Editing a minibinder against a MORN repeat protein

The target, a MORN repeat-containing protein from Bacteroidota: MINRIMLLLVMLSGNLLYAQETDCKVLAPRISGIYRGECKNSLAHGKGIAQGIDMYEGEFKKGLPEGMGVYNWADGSYYEGYWRQGLRDGSGIMTFSPDSIVRGFWKADKYAGKEKIKQYEVTQSRYVARSSFSRTGNTPLQVKVKLTLGGVPNNTIQDFSMTYSSGEEFRLGTAYGIQNVTYPLTVRMQYRTWNVMRTVMTDVTFEFRINEPGSWDVNIQN

The starting binder, of 86 residues: MSPRLRRLMERFLERFRREGPDSPGVRRDFAELAEAASEPRSASDALDFFVAFRRRMGRFNPEERRALMSFRSALFQAWAERRRRR

Structure prediction before any mutation:
């Protein structure tokens, strides 16, 4: 039993003791040729360096770039950053030449921008105690806004106005809805409401942007 | 990796540490290193050089490492170009 467990652990820890054998496979064609590094099940796995027409040094999983690594193209350009299943994916820096550097995020080898895109953001908030945003599904493309005061539907709303970058208004019970929207969606709301103690009328401003398509519930507590 | 190539790499890196990426001495040392590193070698010997270079970059600060990565990439380009022409 102990010898079988130790043999399994050696086999499961990869071929570290046998990683000096030459032919751990790298499945990405342009860096397939010679490999030096950690190996598991005859595939590059863990840290290593691979070279064919191009060169890659970094982390591998199941024969492919995975995790953090540097890829050098034969023309001198290079990428330093994250990889998934052989494709640039995550944060990184692409250097085409000393004067042409692109920083940001990649998704499946496609540049996705300088910063990770937020699903939503609040851009103005005045006299709102709390707000919450919940994505409830992929369809229909709509936003429902619910207003509460003291934990119940706010029935003290006066002079309500709402502007939005797309779609049509609809009402469902006490909710203010916008349906058939496109994204990014910007919504600006203005209204008057009593405070919780019902001693002062306040002029509320609330503005937000939603970037992720879907059905959204927005709850605003005054 | 040959003892001469290792000495040229260490000399380049030491001068880079003292004088920075724009020094004439660093440029001269780099030119000599690039010529030596581009000589015909097995792919395995070439990999030893690039691994050793990157391992030694670890003793430098982030700004220095970025500059050194550009040098390393130029060395690979030069080696790959000569390999393609053979």

The binder's third and fourth helices lie across target strands bearing Ile34, Arg36, Ile49, Gln51, Met55, Glu57, Tyr78 and Glu80, and reach loops at target residues 52–54 and 74–75. Every structure here, and every gain, loss or tie, is computed rather than measured. Edited residues are always the binder's, and the starting design is the first lead.

Q: In helix 4, Arg66 sits near the like-charged target Arg103, Met69 rests on target Val70 and Tyr78, and Ser73 meets target Asn72 and Tyr78. Do arginine 66 to histidine, methionine 69 to arginine and serine 73 to alanine improve binding?

A: Yes, predicted binding rises greatly, and this variant becomes the current lead. Arg69 forms a salt bridge with target Glu80, Ala73 keeps the Tyr78 contact, and His66 only grazes the target. Better charge matching may explain the gain, though no single edit can be credited.

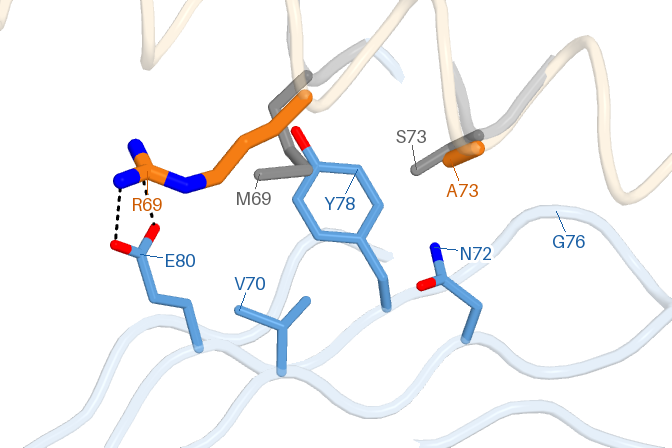
Methionine 69 to arginine and serine 73 to alanine by target Asn72, Tyr78 and Glu80, with old side chains gray, new ones orange and target residues blue. Here and below, any dashes link polar atoms that lie close in one sampled model; the text counts only contacts that most of the models share.

Q: Ala80, in helix 4, rests on target Ala74. Following alanine 80 to arginine, how does binding compare with the current lead?

A: It is predicted to be far worse. Arg80 hydrogen-bonds to the target's Ile53 backbone, but binder Ser44 and Arg83 each lose a hydrogen bond. That trade hardly explains so large a drop.

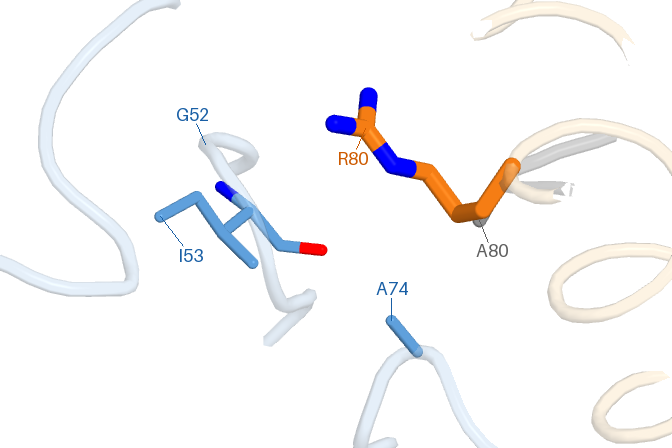
Alanine 80 to arginine by target Gly52, Ile53 and Ala74.

Q: In helix 4, Ser70 brushes target Tyr78, Phe76 nestles among target Gln51, Asp54, Met55 and residues 72–74, and Ala80 meets target Ala74. Should serine 70 to glycine, phenylalanine 76 to tyrosine and alanine 80 to glutamine weaken binding?

A: Yes, greatly, in the prediction. Tyr76 retains only target Gln51, while Gly70 and Gln80 make no lasting contact. Lost packing is a plausible cause, but the edits cannot be separated.

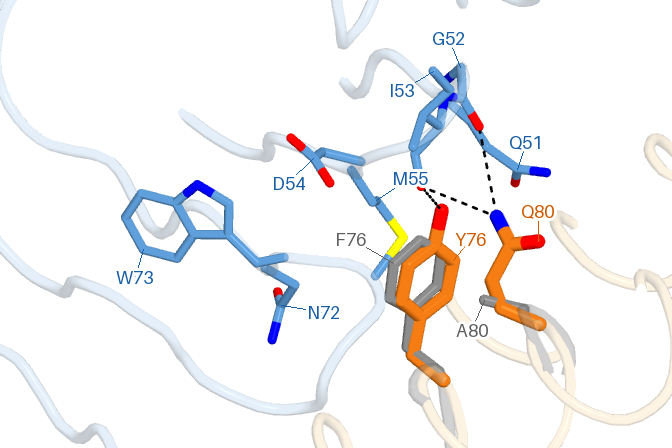
Phenylalanine 76 to tyrosine and alanine 80 to glutamine by target Gln51, Met55 and Asn72.

Q: Arg69 lies against target Tyr78 and pairs with target Glu80. Does arginine 69 to glutamate gain or lose affinity?

A: It loses much predicted affinity. The binder adopts a different pose, with Glu69 at target Asn72 and Gly76. Turning attraction to Glu80 into repulsion is the likely reason.

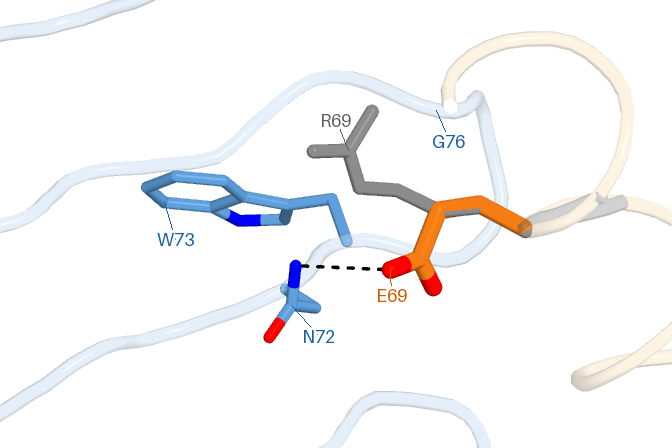
Arginine 69 to glutamate by target Asn72, Trp73 and Gly76, with the old binder overlaid on the new pose.

Q: Val51, in helix 3, leans on target Ile49. What is valine 51 to glutamate likely to do to binding?

A: It is predicted to enhance it, and this variant becomes the current lead. Glu51 keeps the Ile49 contact and adds a salt bridge to target Arg36, which apparently outweighs having the like-charged target Glu57 nearby.

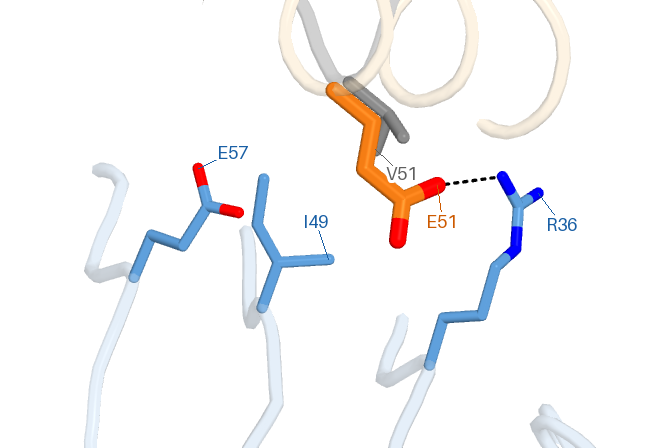
Valine 51 to glutamate by target Arg36, Ile49 and Glu57.

Q: Leu47, in helix 3, fits among target Ile34, Arg36, Ile49 and Gln51. Does leucine 47 to phenylalanine improve binding?

A: No, predicted binding falls. Phe47 keeps those partners and adds target Ala50, but binder Ala43 leaves target Ile34 and binder Ser44 loses its hydrogen bond to target Arg36. The bulkier ring may displace its neighbours.

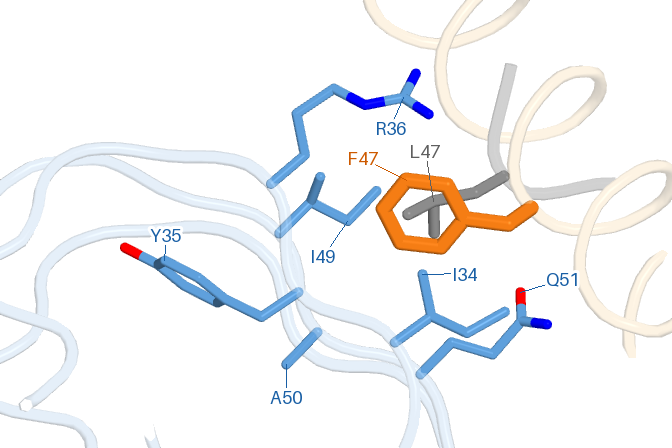
Leucine 47 to phenylalanine by target Ile34, Arg36, Ile49 and Gln51.

Q: Arg54, in helix 3, forms a salt bridge with target Glu57. After arginine 54 to valine, how does the binder compare with the current lead?

A: It is modelled to bind far worse. Val54 has no lasting contact, and the pose shifts. A short, uncharged side chain cannot pair with Glu57, and it may also leave the repulsion between that residue and binder Glu51 unbalanced.

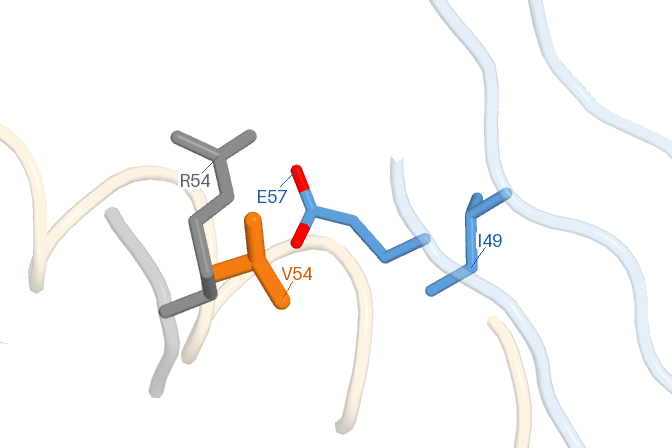
Arginine 54 to valine by target Ile49 and Glu57.

Q: Glu51 pairs with target Arg36 and touches target Ile49 near Glu57. Should glutamate 51 to lysine bind worse than the current lead?

A: Yes, far worse by prediction, and no reliable pose emerges. Lysine probably repels Arg36, which suggests that this arginine matters more to position 51 than Glu57 does.

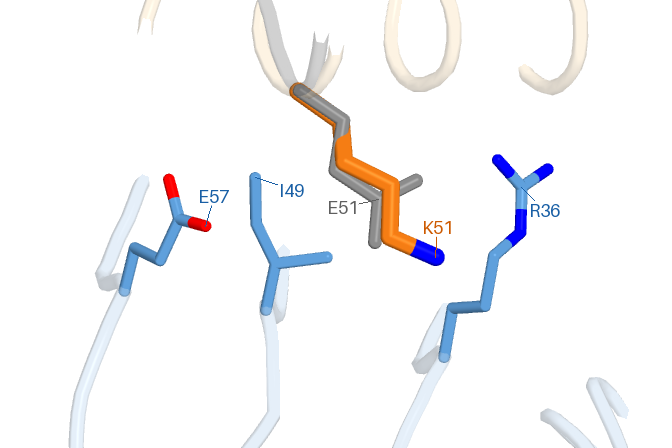
Glutamate 51 to lysine by target Arg36, Ile49 and Glu57, overlaid on the current lead's pose.

Q: Ser44, in helix 3, hydrogen-bonds to target Arg36, Leu47 sits by target Ile34 and Ile49, and Ala80 meets target Ala74. Do serine 44 to glutamate, leucine 47 to phenylalanine and alanine 80 to arginine gain or lose affinity?

A: They lose predicted affinity. Glu44 settles on target Ile34 without bridging to Arg36, Phe47 and Arg80 repeat their earlier contacts, and binder Phe76 leaves target Gln51. The contacts do not explain why the drop is milder than with Arg80 alone.

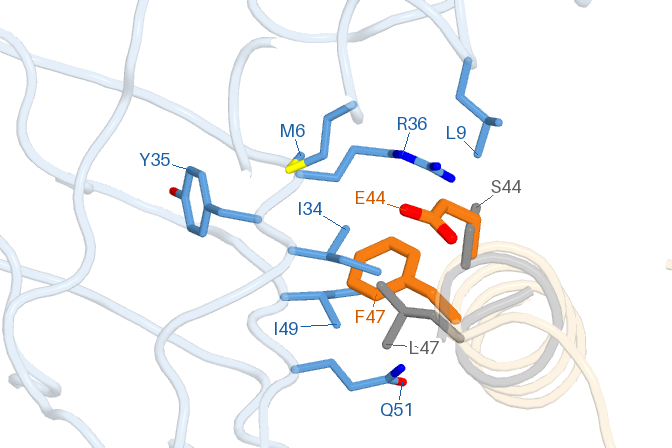
Leucine 47 to phenylalanine and serine 44 to glutamate by target Ile34, Arg36 and Ile49.

Q: Ala73 lies against target Tyr78. What is alanine 73 to leucine likely to do?

A: It is expected to diminish binding greatly, and the binder finds no dependable placement. The helix probably passes so close to the target here that serine or alanine fits and leucine does not.

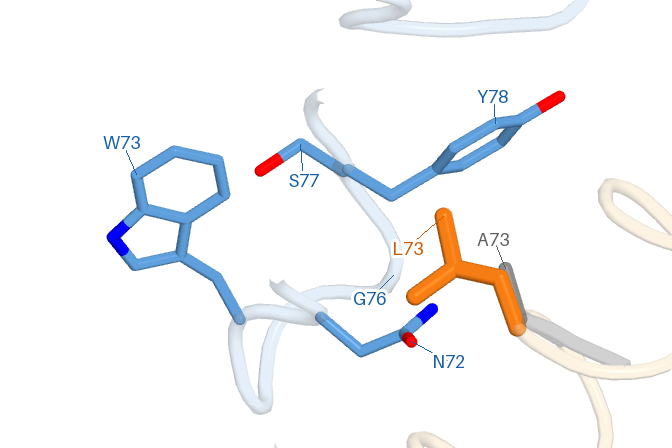
Alanine 73 to leucine by target Asn72, Gly76 and Tyr78, overlaid on the current lead's pose.

Q: Ala46, in helix 3, has no lasting contact, while Leu47 meets target Ile34 and Ile49 and Ala80 meets target Ala74. Do alanine 46 to serine, leucine 47 to phenylalanine and alanine 80 to arginine improve binding?

A: No, predicted binding falls sharply. Ser46 hydrogen-bonds to target Gln51 and Arg80 to the target's Ile53 backbone, but binder Ala43 and Ser44 lose contacts, as with Phe47 alone. The new bonds seem unable to offset two edits that each fared poorly alone.

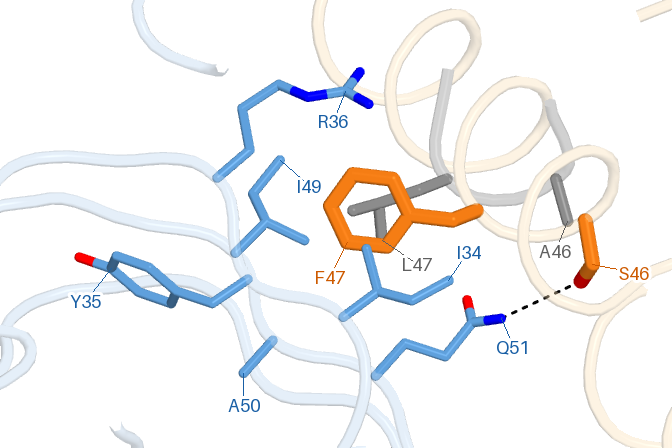
Leucine 47 to phenylalanine and alanine 46 to serine by target Ile34, Ile49 and Gln51.

Q: Gln77, in helix 4, touches target Asp75 and Gly76 and hydrogen-bonds to the Asp75 backbone. Following glutamine 77 to alanine, how does binding compare?

A: Predicted binding is comparable, and the current lead stays, keeping Gln77. Ala77 only skims the loop, so the lost bond seems to contribute little, perhaps because water can replace it.

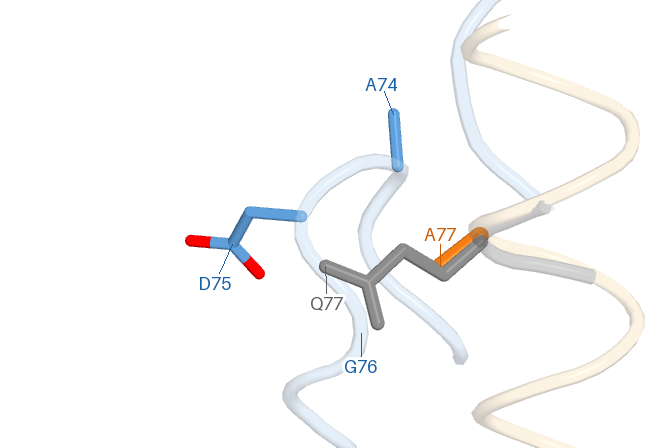
Glutamine 77 to alanine by target Ala74, Asp75 and Gly76.

Q: Phe50, in helix 3, covers target Met55, Ala73 meets target Tyr78, and Ala80 meets target Ala74. Should phenylalanine 50 to alanine, alanine 73 to glutamine and alanine 80 to leucine weaken binding?

A: Yes, the prediction is far worse, with no trustworthy pose. Uncovering Met55 and crowding position 73 are both plausible causes, though neither is isolated.

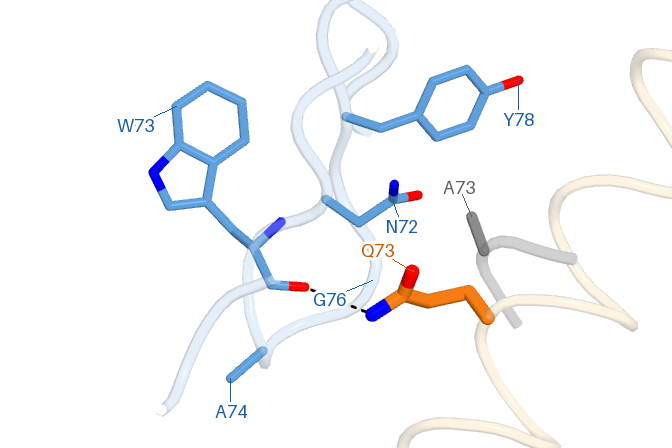
Alanine 73 to glutamine by target Asn72, Gly76 and Tyr78.

Q: Leu47 meets target Ile34 and Ile49, Arg54 pairs with target Glu57, and Phe76 sits by target Met55 and Asn72. Do leucine 47 to methionine, arginine 54 to phenylalanine and phenylalanine 76 to tyrosine gain or lose affinity?

A: They lose much computed affinity. Met47 keeps leucine's partners, and this time Tyr76 keeps its packing and hydrogen-bonds to the target's Ile53 backbone. Phe54 touches Glu57 but cannot form a salt bridge, a likely contributor given the result with valine.

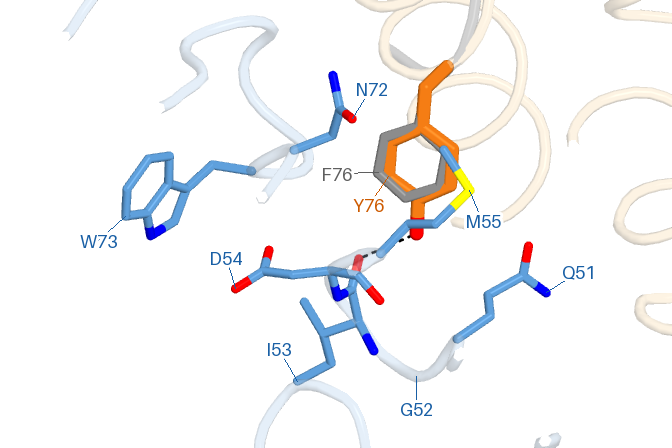
Phenylalanine 76 to tyrosine by target Gln51, Ile53, Met55 and Asn72.

Q: His66 grazes target Glu80 and Arg103, Ser70 now hydrogen-bonds to target Tyr78, and Gln77 meets target Asp75. What are histidine 66 to arginine, serine 70 to asparagine and glutamine 77 to glutamate likely to do?

A: They are predicted to diminish binding greatly, leaving the pose uncertain. Arg66 could repel Arg103, Glu77 could repel Asp75, and Asn70 might disturb the bonding to Tyr78, but their shares are unknown.

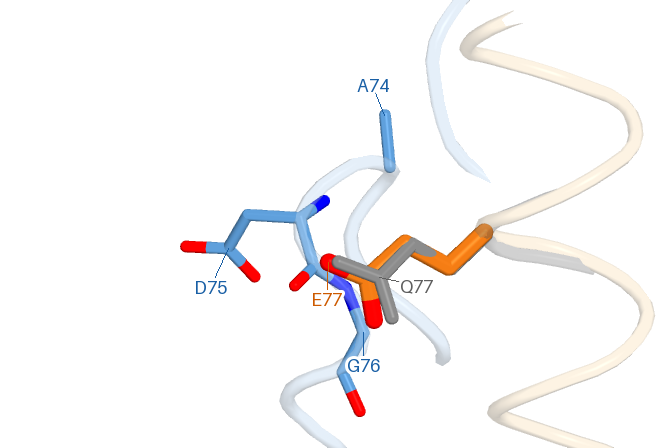
Glutamine 77 to glutamate by target Ala74, Asp75 and Gly76, overlaid on the current lead's pose.

Q: Glu51 pairs with target Arg36, Arg54 pairs with target Glu57, and Gln77 meets target Asp75 and Gly76. Do glutamate 51 to glycine, arginine 54 to glycine and glutamine 77 to tyrosine improve binding?

A: No, predicted binding declines. Both salt bridges vanish, while Tyr77 lies on the loop without the hydrogen bond. The drop is milder than with Val54 alone, possibly because no Glu51 remains to repel target Glu57.

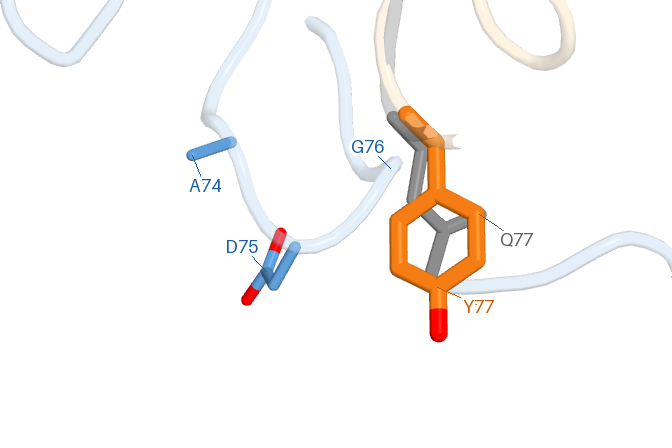
Glutamine 77 to tyrosine by target Ala74, Asp75 and Gly76.

Q: Leu47 contacts target Ile34, Arg36, Ile49 and Gln51. After leucine 47 to lysine, how does the binder compare with the current lead?

A: It is predicted to bind far worse, with no convincing pose. A positive charge between two isoleucines and beside an arginine is probably hard to accommodate.

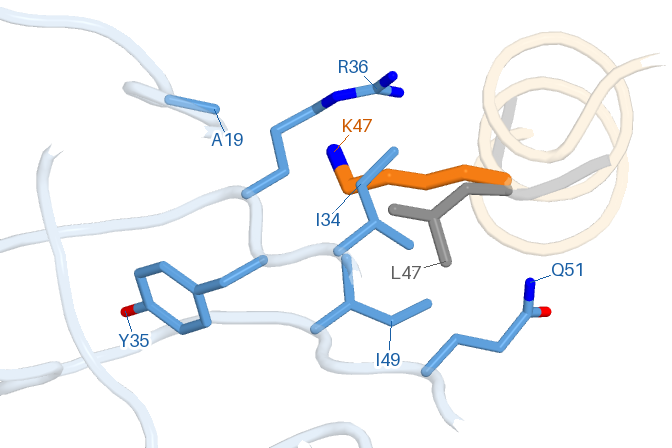
Leucine 47 to lysine by target Ile34, Arg36 and Ile49, overlaid on the current lead's pose.

The best design carries valine 51 to glutamate, arginine 66 to histidine, methionine 69 to arginine and serine 73 to alanine. It is predicted to bind far better than the start, with a confidently modelled interface.

Its sequence: MSPRLRRLMERFLERFRREGPDSPGVRRDFAELAEAASEPRSASDALDFFEAFRRRMGRFNPEERHALRSFRAALFQAWAERRRRR

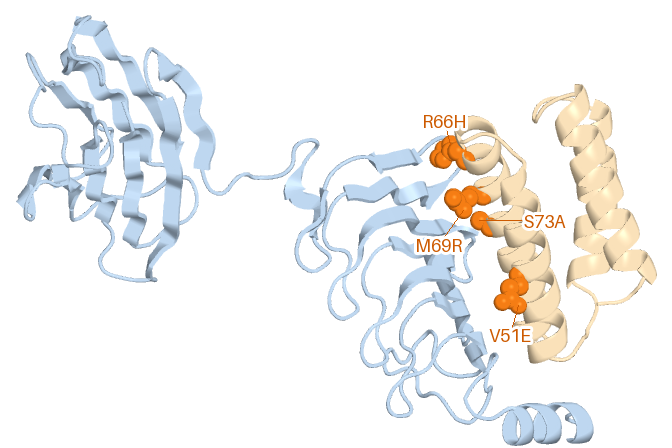
The final complex, with the target pale blue, the binder pale orange and side chains that differ from the start as orange spheres.

The predictions favor a binder that matches this target's charges: glutamate at binder position 51, alongside Asp48, for target Arg36, arginine at 54, alongside Arg72, for target Glu57, and arginine at 69 for target Glu80. For packing, they favor leucine at 47 between target Ile34 and Ile49, and small alanines at 73 and 80. Binder Phe50 and Phe76 both cover target Met55 and seem worth keeping, though neither was edited alone. Position 77 tolerates alanine. The predictions argue against reversing the charge at 51 or 69, removing it at 54, placing lysine or phenylalanine at 47, adding bulk at 73, and putting arginine at 80.